An antibody Fv against a CoA-binding protein

Picture a glutamate near the end of a helix, with more acidic residues on the turn before it and an isoleucine next door. It sits in the middle of the site we are looking at, on a CoA-binding protein from an Acidimicrobiia bacterium. Our binder is an antibody Fv, with its heavy and light chains each numbered sequentially. All the structures and binding effects here are predicted by computation, and none is measured.

Here is the target: MRDLLKDKQTSVAVVGATDSPGKYGGIIYRFLKKKGYVVWAVNPNTETVDGDPAQPHLEDLPSQPDIIDFVVPADVGKVVAEEVIELGWDNVWLQPGAESPDLIDVLRETGISTIHDDCIMVQVNQIPG

And here is the starting design: VH: EVQLVESGGGLVQPGGSLRLSCAASGFTFSNYAMHWVRQAPGKGLEWVGLIIVKKGITIYDPKFQDRATISADNSKNTAYLQMNSLRAEDTAVYYCARSRRRALAYWGQGTLVTVSS VL: DIQMTQSPSSLSASVGDRVTITCRASRDIYNLLNWYQQKPGKAPKVLIYYADSLEEGVPSRFSGSGSGTDYTLTISSLQPEDFATYYCLQLGGYPLTFGQGTKVEIK

This is the structural model for those sequences.
């Protein structure tokens, strides 16, 4: 999953993206967009993020994202993880504060590649260029 | 058009086994979860379980887990429900369904399983 | 398991009546609730998804509302074709669980 970040055509769905000040969902969304990735906002509570359309659910996205970045509390993340399971999608990245032992277990038991205890922005900043 | 057709129902003795099939068409079969739902005569709907076709991962209602096996054959666009150790209370119409927008939006016509001596 | 309590179990109504059916979940299901209609000898048909979103082709007299643990299906003006059994389904956690059903009969 981390190697996908070396390709700027990689698509990242940011679950919990928002324009609300000080929220990591907005910080990560704008960071990845500025770095040149294909970024999609997923949030049922907003229509736009950084001037781009936001979709309420993963299934509303144009296609399967390469990475699904969870920037929501773990209890909300469990509900979104059920959608990932139903779609048969893969590659979930749990930001710090989005993980719990049972969410990690559910994702891994259903065969979903999962990263946790790691910030996607830190990993992108370690890529030359 | 999405189409689901169940088959393999019929009369089975108590303690017997049966394999139900769900033939799918009109969509890319490996991209979806396939669900099994049953309904005893005159009774409500009961979720049995699902398979995530791409990965072969199954999730069951615990009351069926010891004696039900859900599987899929992507080359035939077909999901299966194997039921073992059948009892009279397993008499039901068995449906397969595929989700859309977190709803069971596409259903087959159902296949009747009767467990009787 | 998330238990769904659906009420009433049956009701009698006349054409033109407003009908209300409720489902209560044993814990928060985050609006992951469907409503289904089933006629005798037929497979269920989804009416409402995400608690309040109307499925394509379903008449606008059907509506869903609620949040958290309490959800409602409303038929604003009952029609002859609406005499059926209605079920809720929660998708907020595995295993998925249906309400017991509500049979709507002609008075």
């Amino acid at each position: 999953m981390r190697d996908l970040l070396k390709d700027k055509q990689t698509s990242v769905a940011v679950v919990g993206a928002t324009d609300s000040p000080g929220k990591y969902g907005g910080i990560i969304y704008r960071f990845l967009k500025k770095k040149g990735y294909v970024v999609w906002a997923v949030n049922p509570n907003t229509e736009t993020v950084d001037g781009d359309p936001a979709q309420p659910h993963l299934e509303d996205l144009p296609s399967q994202p390469d990475i699904i970045d969870f920037v929501v509390p773990a209890d909300v993340g469990k509900v979104v993880a059920e959608e990932v399971i139903e779609l048969g999608w893969d590659n979930v990245w749990l930001q710090p504060g989005a993980e719990s032992p049972d969410l990690i277990d559910v994702l891994r038991e259903t065969g979903i590649s999962t990263i946790h205890d790691d910030c996607i922005m830190v990993q992108v900043n370690q890529i030359p260029g | 058009e999405v189409q689901l057709v169940e088959s393999g129902g019929g009369l089975v003795q108590p303690g017997g086994s049966l394999r139900l099939s769900c033939a799918a068409s009109g969509f890319t079969f490996s991209n979806y979860a396939m669900h099994w739902v049953r309904q005893a005569p005159g009774k409500g709907l009961e979720w049995v379980g699902l398979i995530i076709v791409k990965k072969g991962i199954t999730i069951y209602d615990p009351k069926f887990q010891d004696r039900a096996t859900i599987s899929a054959d992507n080359s035939k666009n077909t999901a299966y429900l194997q039921m073992n150790s059948l009892r009279a209370e397993d008499t039901a119409v068995y449906y397969c369904a595929r989700s859309r927008r977190r709803a069971l939006a596409y259903w087959g016509q159902g296949t009747l399983v009767t467990v009787s001596s | 398991d998330i238990q769904m309590t659906q009420s009433p179990s049956s009701l009698s109504a006349s054409v033109g009546d407003r009908v209300t059916i409720t489902c209560r979940a044993s814990r928060d299901i985050y609006n992951l609730l469907n409503w289904y209609q089933q006629k005798p000898g037929k497979a269920p048909k989804v009416l409402i998804y995400y608690a309040d979103s109307l499925e394509e082709g379903v008449p606008s007299r059907f509506s869903g509302s609620g949040s958290g643990t309490d959800y409602t299906l409303t038929i604003s003006s009952l029609q002859p074709e609406d005499f059926a059994t209605y079920y809720c389904l929660q998708l907020g956690g595995y295993p998925l669980t249906f309400g017991q059903g509500t049979k709507v009969e002609i008075k």

That glutamate is the target's Glu86, and at the start it takes hydrogen bonds from heavy His35 and Ser99. Heavy Arg101 and Arg102 pair with the target's Asp60 and Glu82, heavy Lys55 reaches its Asp90, and the light chain covers its His57 and Val79. From here on, binder residues carry the label heavy or light, and unlabelled ones belong to the target. Each mutant is built on the best design so far, the incumbent, and compared with it.

If we introduce light Tyr50 to Leu together with light Gly92 to Asp, what we will see is far looser predicted binding. In the incumbent, light Tyr50, in CDR-L2, rests on His57 and hydrogen bonds to Glu59, while light Gly92 grazes Glu82. The mutant cannot be placed reliably on the target. Leucine gives up the ring and hydroxyl, and aspartate would bring negative charge near a glutamate, so either could be responsible.

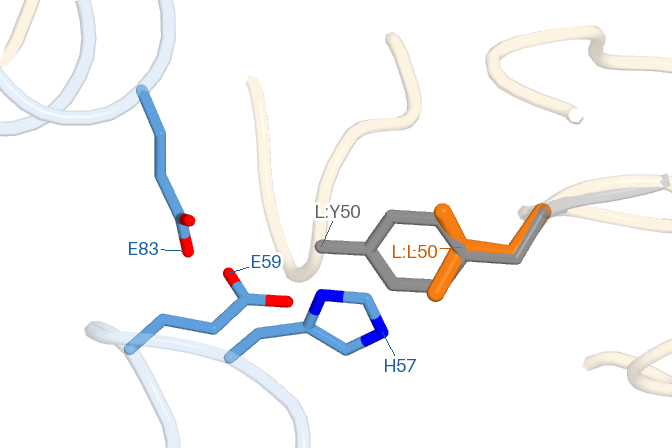
Light Tyr50 to Leu, laid onto the earlier design's pose near His57, Glu59 and Glu83, with the old side chain gray, the new one orange and target residues blue. In every panel, a dashed line is a polar contact in that particular model; the discussion ignores those that don't recur across predictions.

Were the binder to take on light Tyr50 to His alone, the predicted result would be a loss of binding. Again there is no trustworthy pose to inspect. Histidine keeps an aromatic ring, but a smaller one, which may not cover His57 or reach Glu59 as tyrosine does.

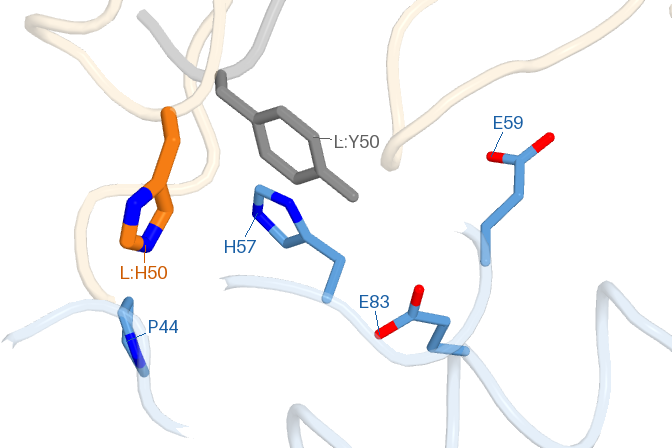
Light Tyr50 to His, with the target's Pro44, His57, Glu59 and Glu83.

When heavy Ile52 to Val is introduced into the incumbent, predicted binding is improved. Both side chains pack against Ile85 from CDR-H2, so the hydrophobic contact survives with a methylene less. Nearby, heavy Lys55 moves its hydrogen bond from the backbone of Gly111 to that of Trp89. Perhaps the smaller residue lets the loop settle differently. This mutant becomes the incumbent.

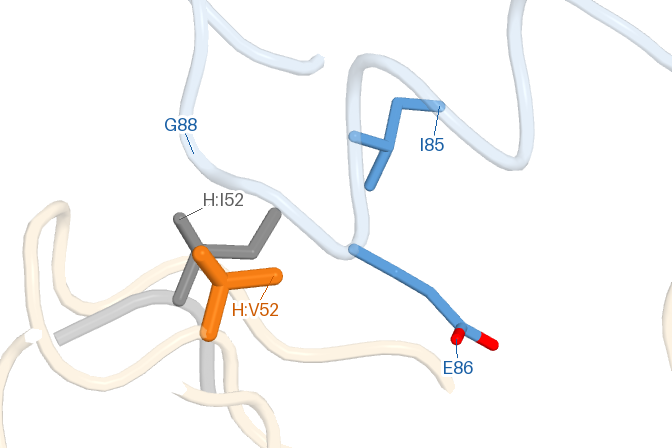
Heavy Ile52 to Val, with the target's Ile85, Glu86 and Gly88.

With light Tyr30 to His, the binder may well bind just as before, going by the prediction. Either ring lies against Asp75 and Val79, which suggests that this CDR-L1 position can manage with a smaller aromatic surface. With no clear gain, the tyrosine stays.

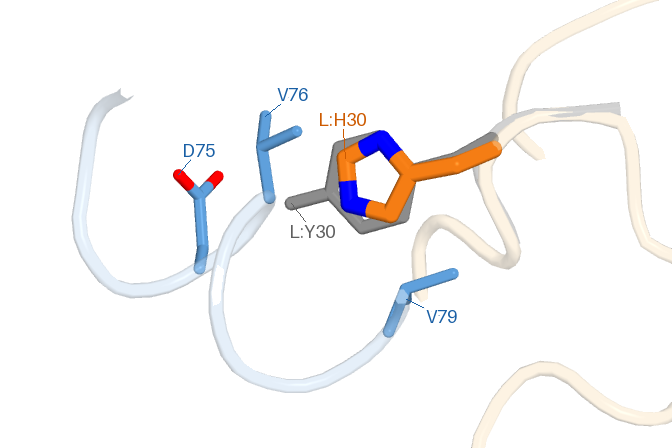
Light Tyr30 to His, with the target's Asp75, Val76 and Val79.

If heavy Arg102 to Tyr is applied, predicted binding will go down sharply. This CDR-H3 arginine forms a salt bridge with Glu82, packs against Glu83 and hydrogen bonds to the backbone of Val79. With tyrosine, the model finds no dependable arrangement. A long, positive side chain suits such an acidic helix, and a stiff, neutral ring probably cannot stand in for it.

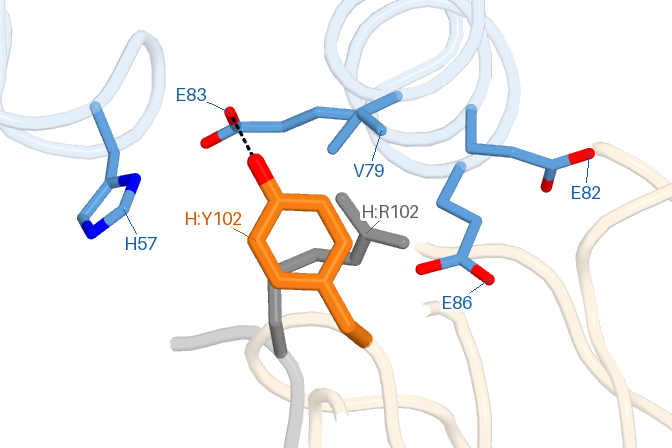
Heavy Arg102 to Tyr, with the target's Val79, Glu82, Glu83 and Glu86.

The variant combining heavy Met34 to Ile with heavy Arg102 to Tyr loses much of its predicted affinity, and its pose is likewise uncertain. Heavy Met34 has no lasting contact with the target. Since the arginine substitution is so costly alone, it is enough to explain this result, and the isoleucine offers no rescue.

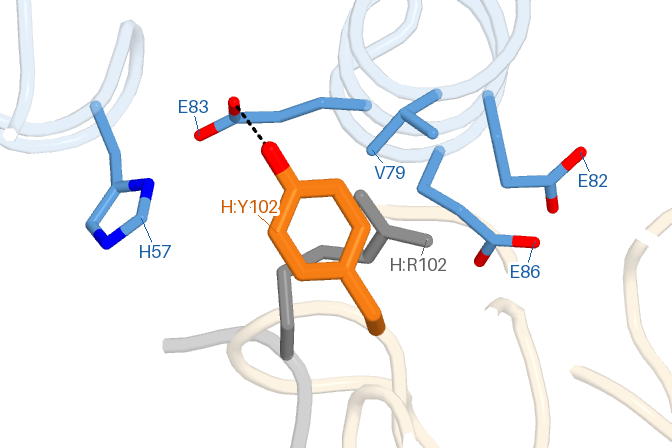
Heavy Arg102 to Tyr in the double mutant, with the target's Val79, Glu82, Glu83 and Glu86.

If we introduce light Tyr50 to His again, now alongside the incumbent's heavy Val52, what we will see is looser predicted binding. This time we have a pose. The tyrosine packs against His57, whereas the histidine only brushes His57 and Pro44. New hydrogen bonds, from heavy Lys54 to Gln64 and light Tyr94 to Glu86, do not make up the difference. The incumbent's tyrosine no longer shows its bond to Glu59, so its value seems to lie in packing.

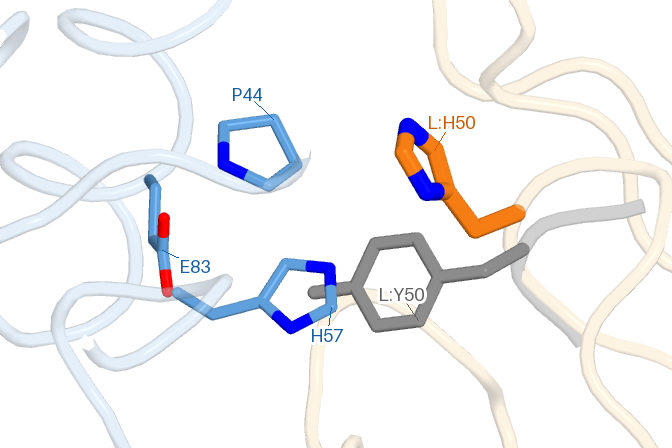
Light Tyr50 to His, with the target's Pro44, His57 and Glu83.

Were the binder to take on heavy Leu50 to Arg and light Tyr50 to Glu, the computed result would be a loss of binding. Heavy Leu50 only skims Glu86, while the arginine forms a salt bridge with Glu82. Heavy Arg102 then switches its own bridge from Glu82 to Glu83, and light Tyr94 gains a hydrogen bond to Glu82. The new light glutamate packs against His57 and hydrogen bonds to it. Notice that attractive contacts need not add up to a better design. The arginines may compete, or the glutamate may be unwelcome on an acidic surface; this pair cannot tell us which.

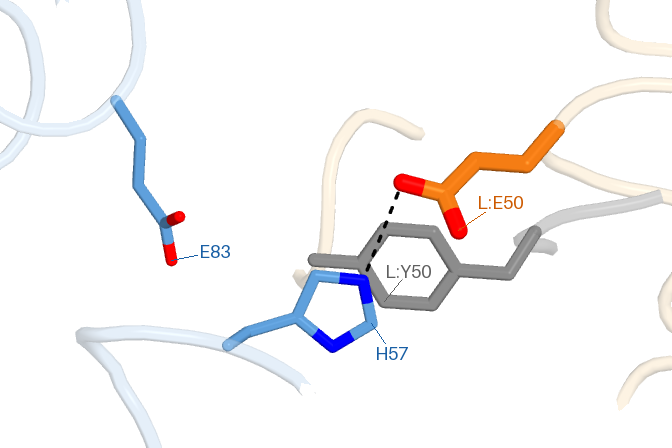
Light Tyr50 to Glu, with the target's His57 and Glu83.

When heavy Lys55 to Ala is introduced, predicted binding is greatly weakened. The lysine lies along Gly88, hydrogen bonds to the backbone of Trp89 and forms a salt bridge with Asp90. Alanine has neither the reach nor the charge for this, and the complex loses any well-defined pose. The lysine appears to anchor CDR-H2 to the loop following the target's helix.

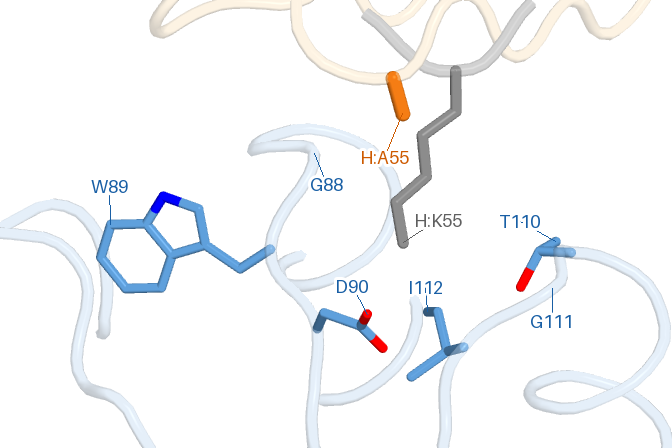
Heavy Lys55 to Ala, with the target's Gly88, Trp89, Asp90 and Gly111.

With light Tyr50 to Val, the binder is expected to bind far less avidly. No reliable pose emerges, but a short, branched side chain seems a poor replacement for a broad ring against His57. With no second substitution involved, we can assign the loss to this position.

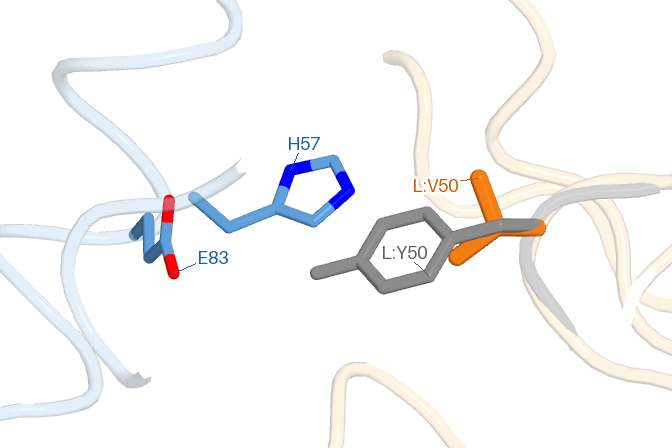
Light Tyr50 to Val, laid onto the earlier design's pose near the target's His57 and Glu83.

If light Tyr30 to Arg and light Gly92 to Val are applied together, computed binding will drop steeply. In the incumbent, the tyrosine covers Asp75 and Val79, and the CDR-L3 glycine just reaches Val79 and Glu82. The mutant's placement is too uncertain to interpret. Arginine might cover Val79 poorly, or valine might crowd the helix, but neither is tested alone.

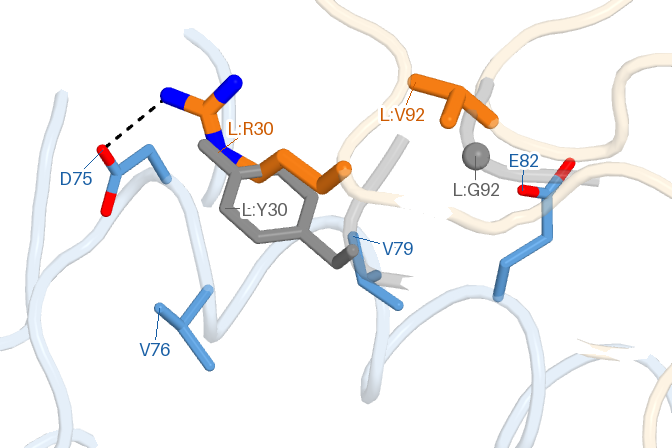
Light Tyr30 to Arg and light Gly92 to Val, with the target's Asp75, Val79 and Glu82.

The variant with heavy His35 to Tyr and heavy Ile57 to Leu gains predicted affinity. In the incumbent, this CDR-H1 histidine has only a glancing contact with Glu86, whereas the longer tyrosine hydrogen bonds to it. The leucine packs against Thr110, as isoleucine does. Around them, heavy Arg102 gives up its Glu82 salt bridge and packs against Glu86, light Tyr94 hydrogen bonds to Glu82, and heavy Ala33 and Val52 lose their packing on Glu86 and Ile85, respectively. The tyrosine's bond is a plausible reason for the gain, but the credit belongs to the pair. Both go forward in the new incumbent.

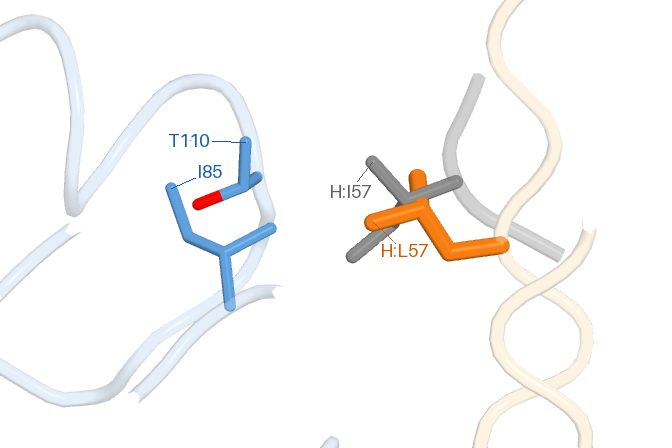
Heavy Ile57 to Leu, with the target's Ile85 and Thr110.

If we introduce heavy Arg100 to Val with light Tyr30 to Gln, what we will see is looser predicted binding. Heavy position 100 hardly meets Glu59 with either side chain. The glutamine still packs against Val79, and exchanges the ring's packing on Asp75 for a hydrogen bond to its backbone. Heavy Arg102 recovers its Glu82 bridge, and light Tyr94 shifts its hydrogen bond from Glu82 to Glu86. The contacts leave the loss unexplained, though giving up a ring or a positive charge could matter.

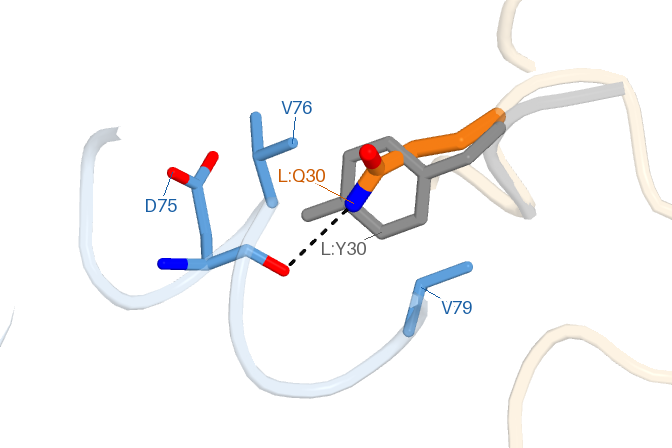
Light Tyr30 to Gln, with the old binder laid onto the new pose near the target's Asp75, Val76 and Val79.

Were the binder to take on light Leu32 to Val, the modelled result would be an improvement in binding. Curiously, leucine packs against Val79 and valine scarcely touches it. The gains are elsewhere: heavy Leu50 packs against Glu86, heavy Val52 returns to Ile85, and heavy Arg102 trades its packing on Glu86 for the Glu82 salt bridge, while light Tyr94 loses its bond to Glu82. Less bulk in CDR-L1 may let the whole Fv sit better on the helix. This is now the incumbent.

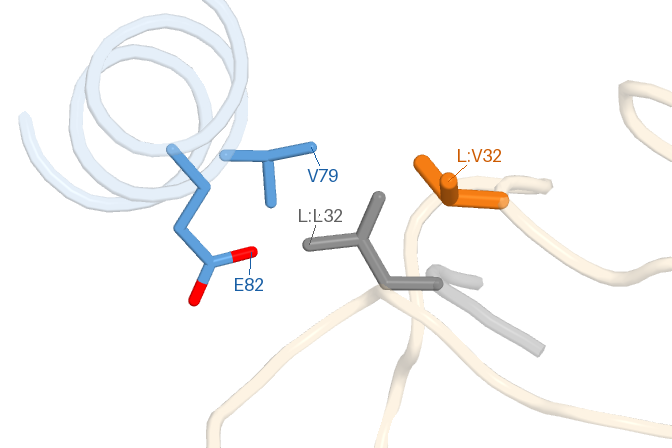
Light Leu32 to Val, with the target's Val79 and Glu82.

When heavy Leu57 to Phe and light Tyr94 to Trp are introduced, predicted binding is left essentially unchanged. The phenylalanine keeps Thr110 and adds Ile85. The tryptophan keeps Glu82 and also reaches Ile85, but lacks the tyrosine's hydrogen bond to Glu86. Heavy Lys55 picks up a salt bridge with Asp90, and heavy Leu50 slips off Glu86. Gains and losses may simply cancel, and the incumbent stays.

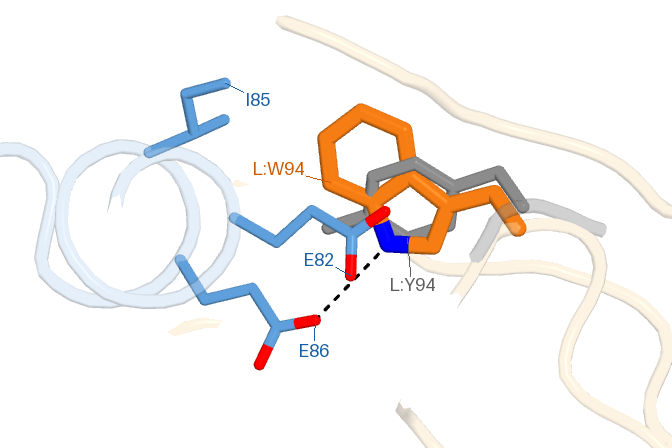
Light Tyr94 to Trp, with the target's Glu82, Ile85 and Glu86.

With light Tyr50 to Pro and light Tyr94 to Phe, the binder may well bind less avidly, according to the prediction. Proline makes only faint contact with His57. Phenylalanine still packs against Glu82 but has no hydroxyl for Glu86. Its backbone and that of light Gly93 hydrogen bond to Glu82, while heavy Arg102 loses its bridge there. Heavy Tyr35 and light Val32 gain packing on Glu86 and Val79, and heavy Leu50 loses its own. The result fits the other replacements of light Tyr50, although the phenylalanine may contribute. The incumbent stands.

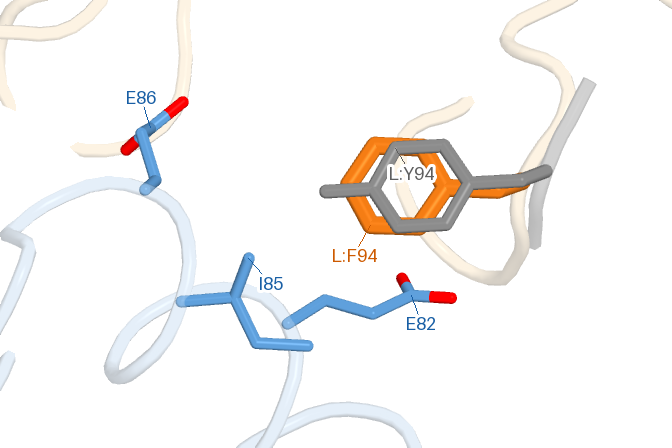
Light Tyr94 to Phe, with the target's Glu82, Ile85 and Glu86.

So the best design carries heavy His35 to Tyr, heavy Ile52 to Val, heavy Ile57 to Leu and light Leu32 to Val. It is predicted to bind far better than the start, with a confidently modelled interface.

Here is its sequence: VH: EVQLVESGGGLVQPGGSLRLSCAASGFTFSNYAMYWVRQAPGKGLEWVGLIVVKKGLTIYDPKFQDRATISADNSKNTAYLQMNSLRAEDTAVYYCARSRRRALAYWGQGTLVTVSS VL: DIQMTQSPSSLSASVGDRVTITCRASRDIYNVLNWYQQKPGKAPKVLIYYADSLEEGVPSRFSGSGSGTDYTLTISSLQPEDFATYYCLQLGGYPLTFGQGTKVEIK

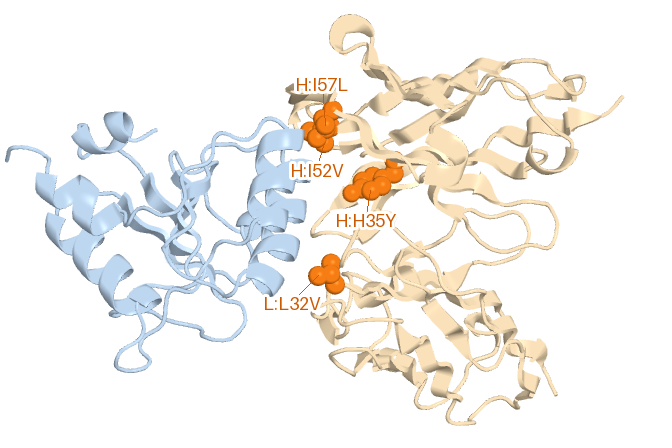
The whole final complex, with the target pale blue, the binder pale orange and the side chains that differ from the start as orange spheres.

What does this target want from a binder? The predictions favor positive charge and hydrogen bond donors on its acidic helix: arginine at heavy 102 for Glu82 and Glu86, and tyrosines at heavy 35 and light 94 for Glu86, though neither tyrosine is tested alone. On the flanks, they favor a long lysine at heavy 55 against Gly88 and Trp89, and tyrosine at light 50 against His57. Heavy Arg101 also holds Glu59 and Asp60, but is never varied.

For packing, they favor a ring at light 30 over Asp75 and Val79, a hydrophobic side chain at heavy 57 against Thr110, and compact valines at heavy 52 and light 32. They argue against replacing light Tyr50, shortening heavy Lys55 or trading heavy Arg102 for a ring. More tentatively, they favor leaving light Gly92 alone, and they give no reason to expect that an extra salt bridge or a bigger side chain will help by itself.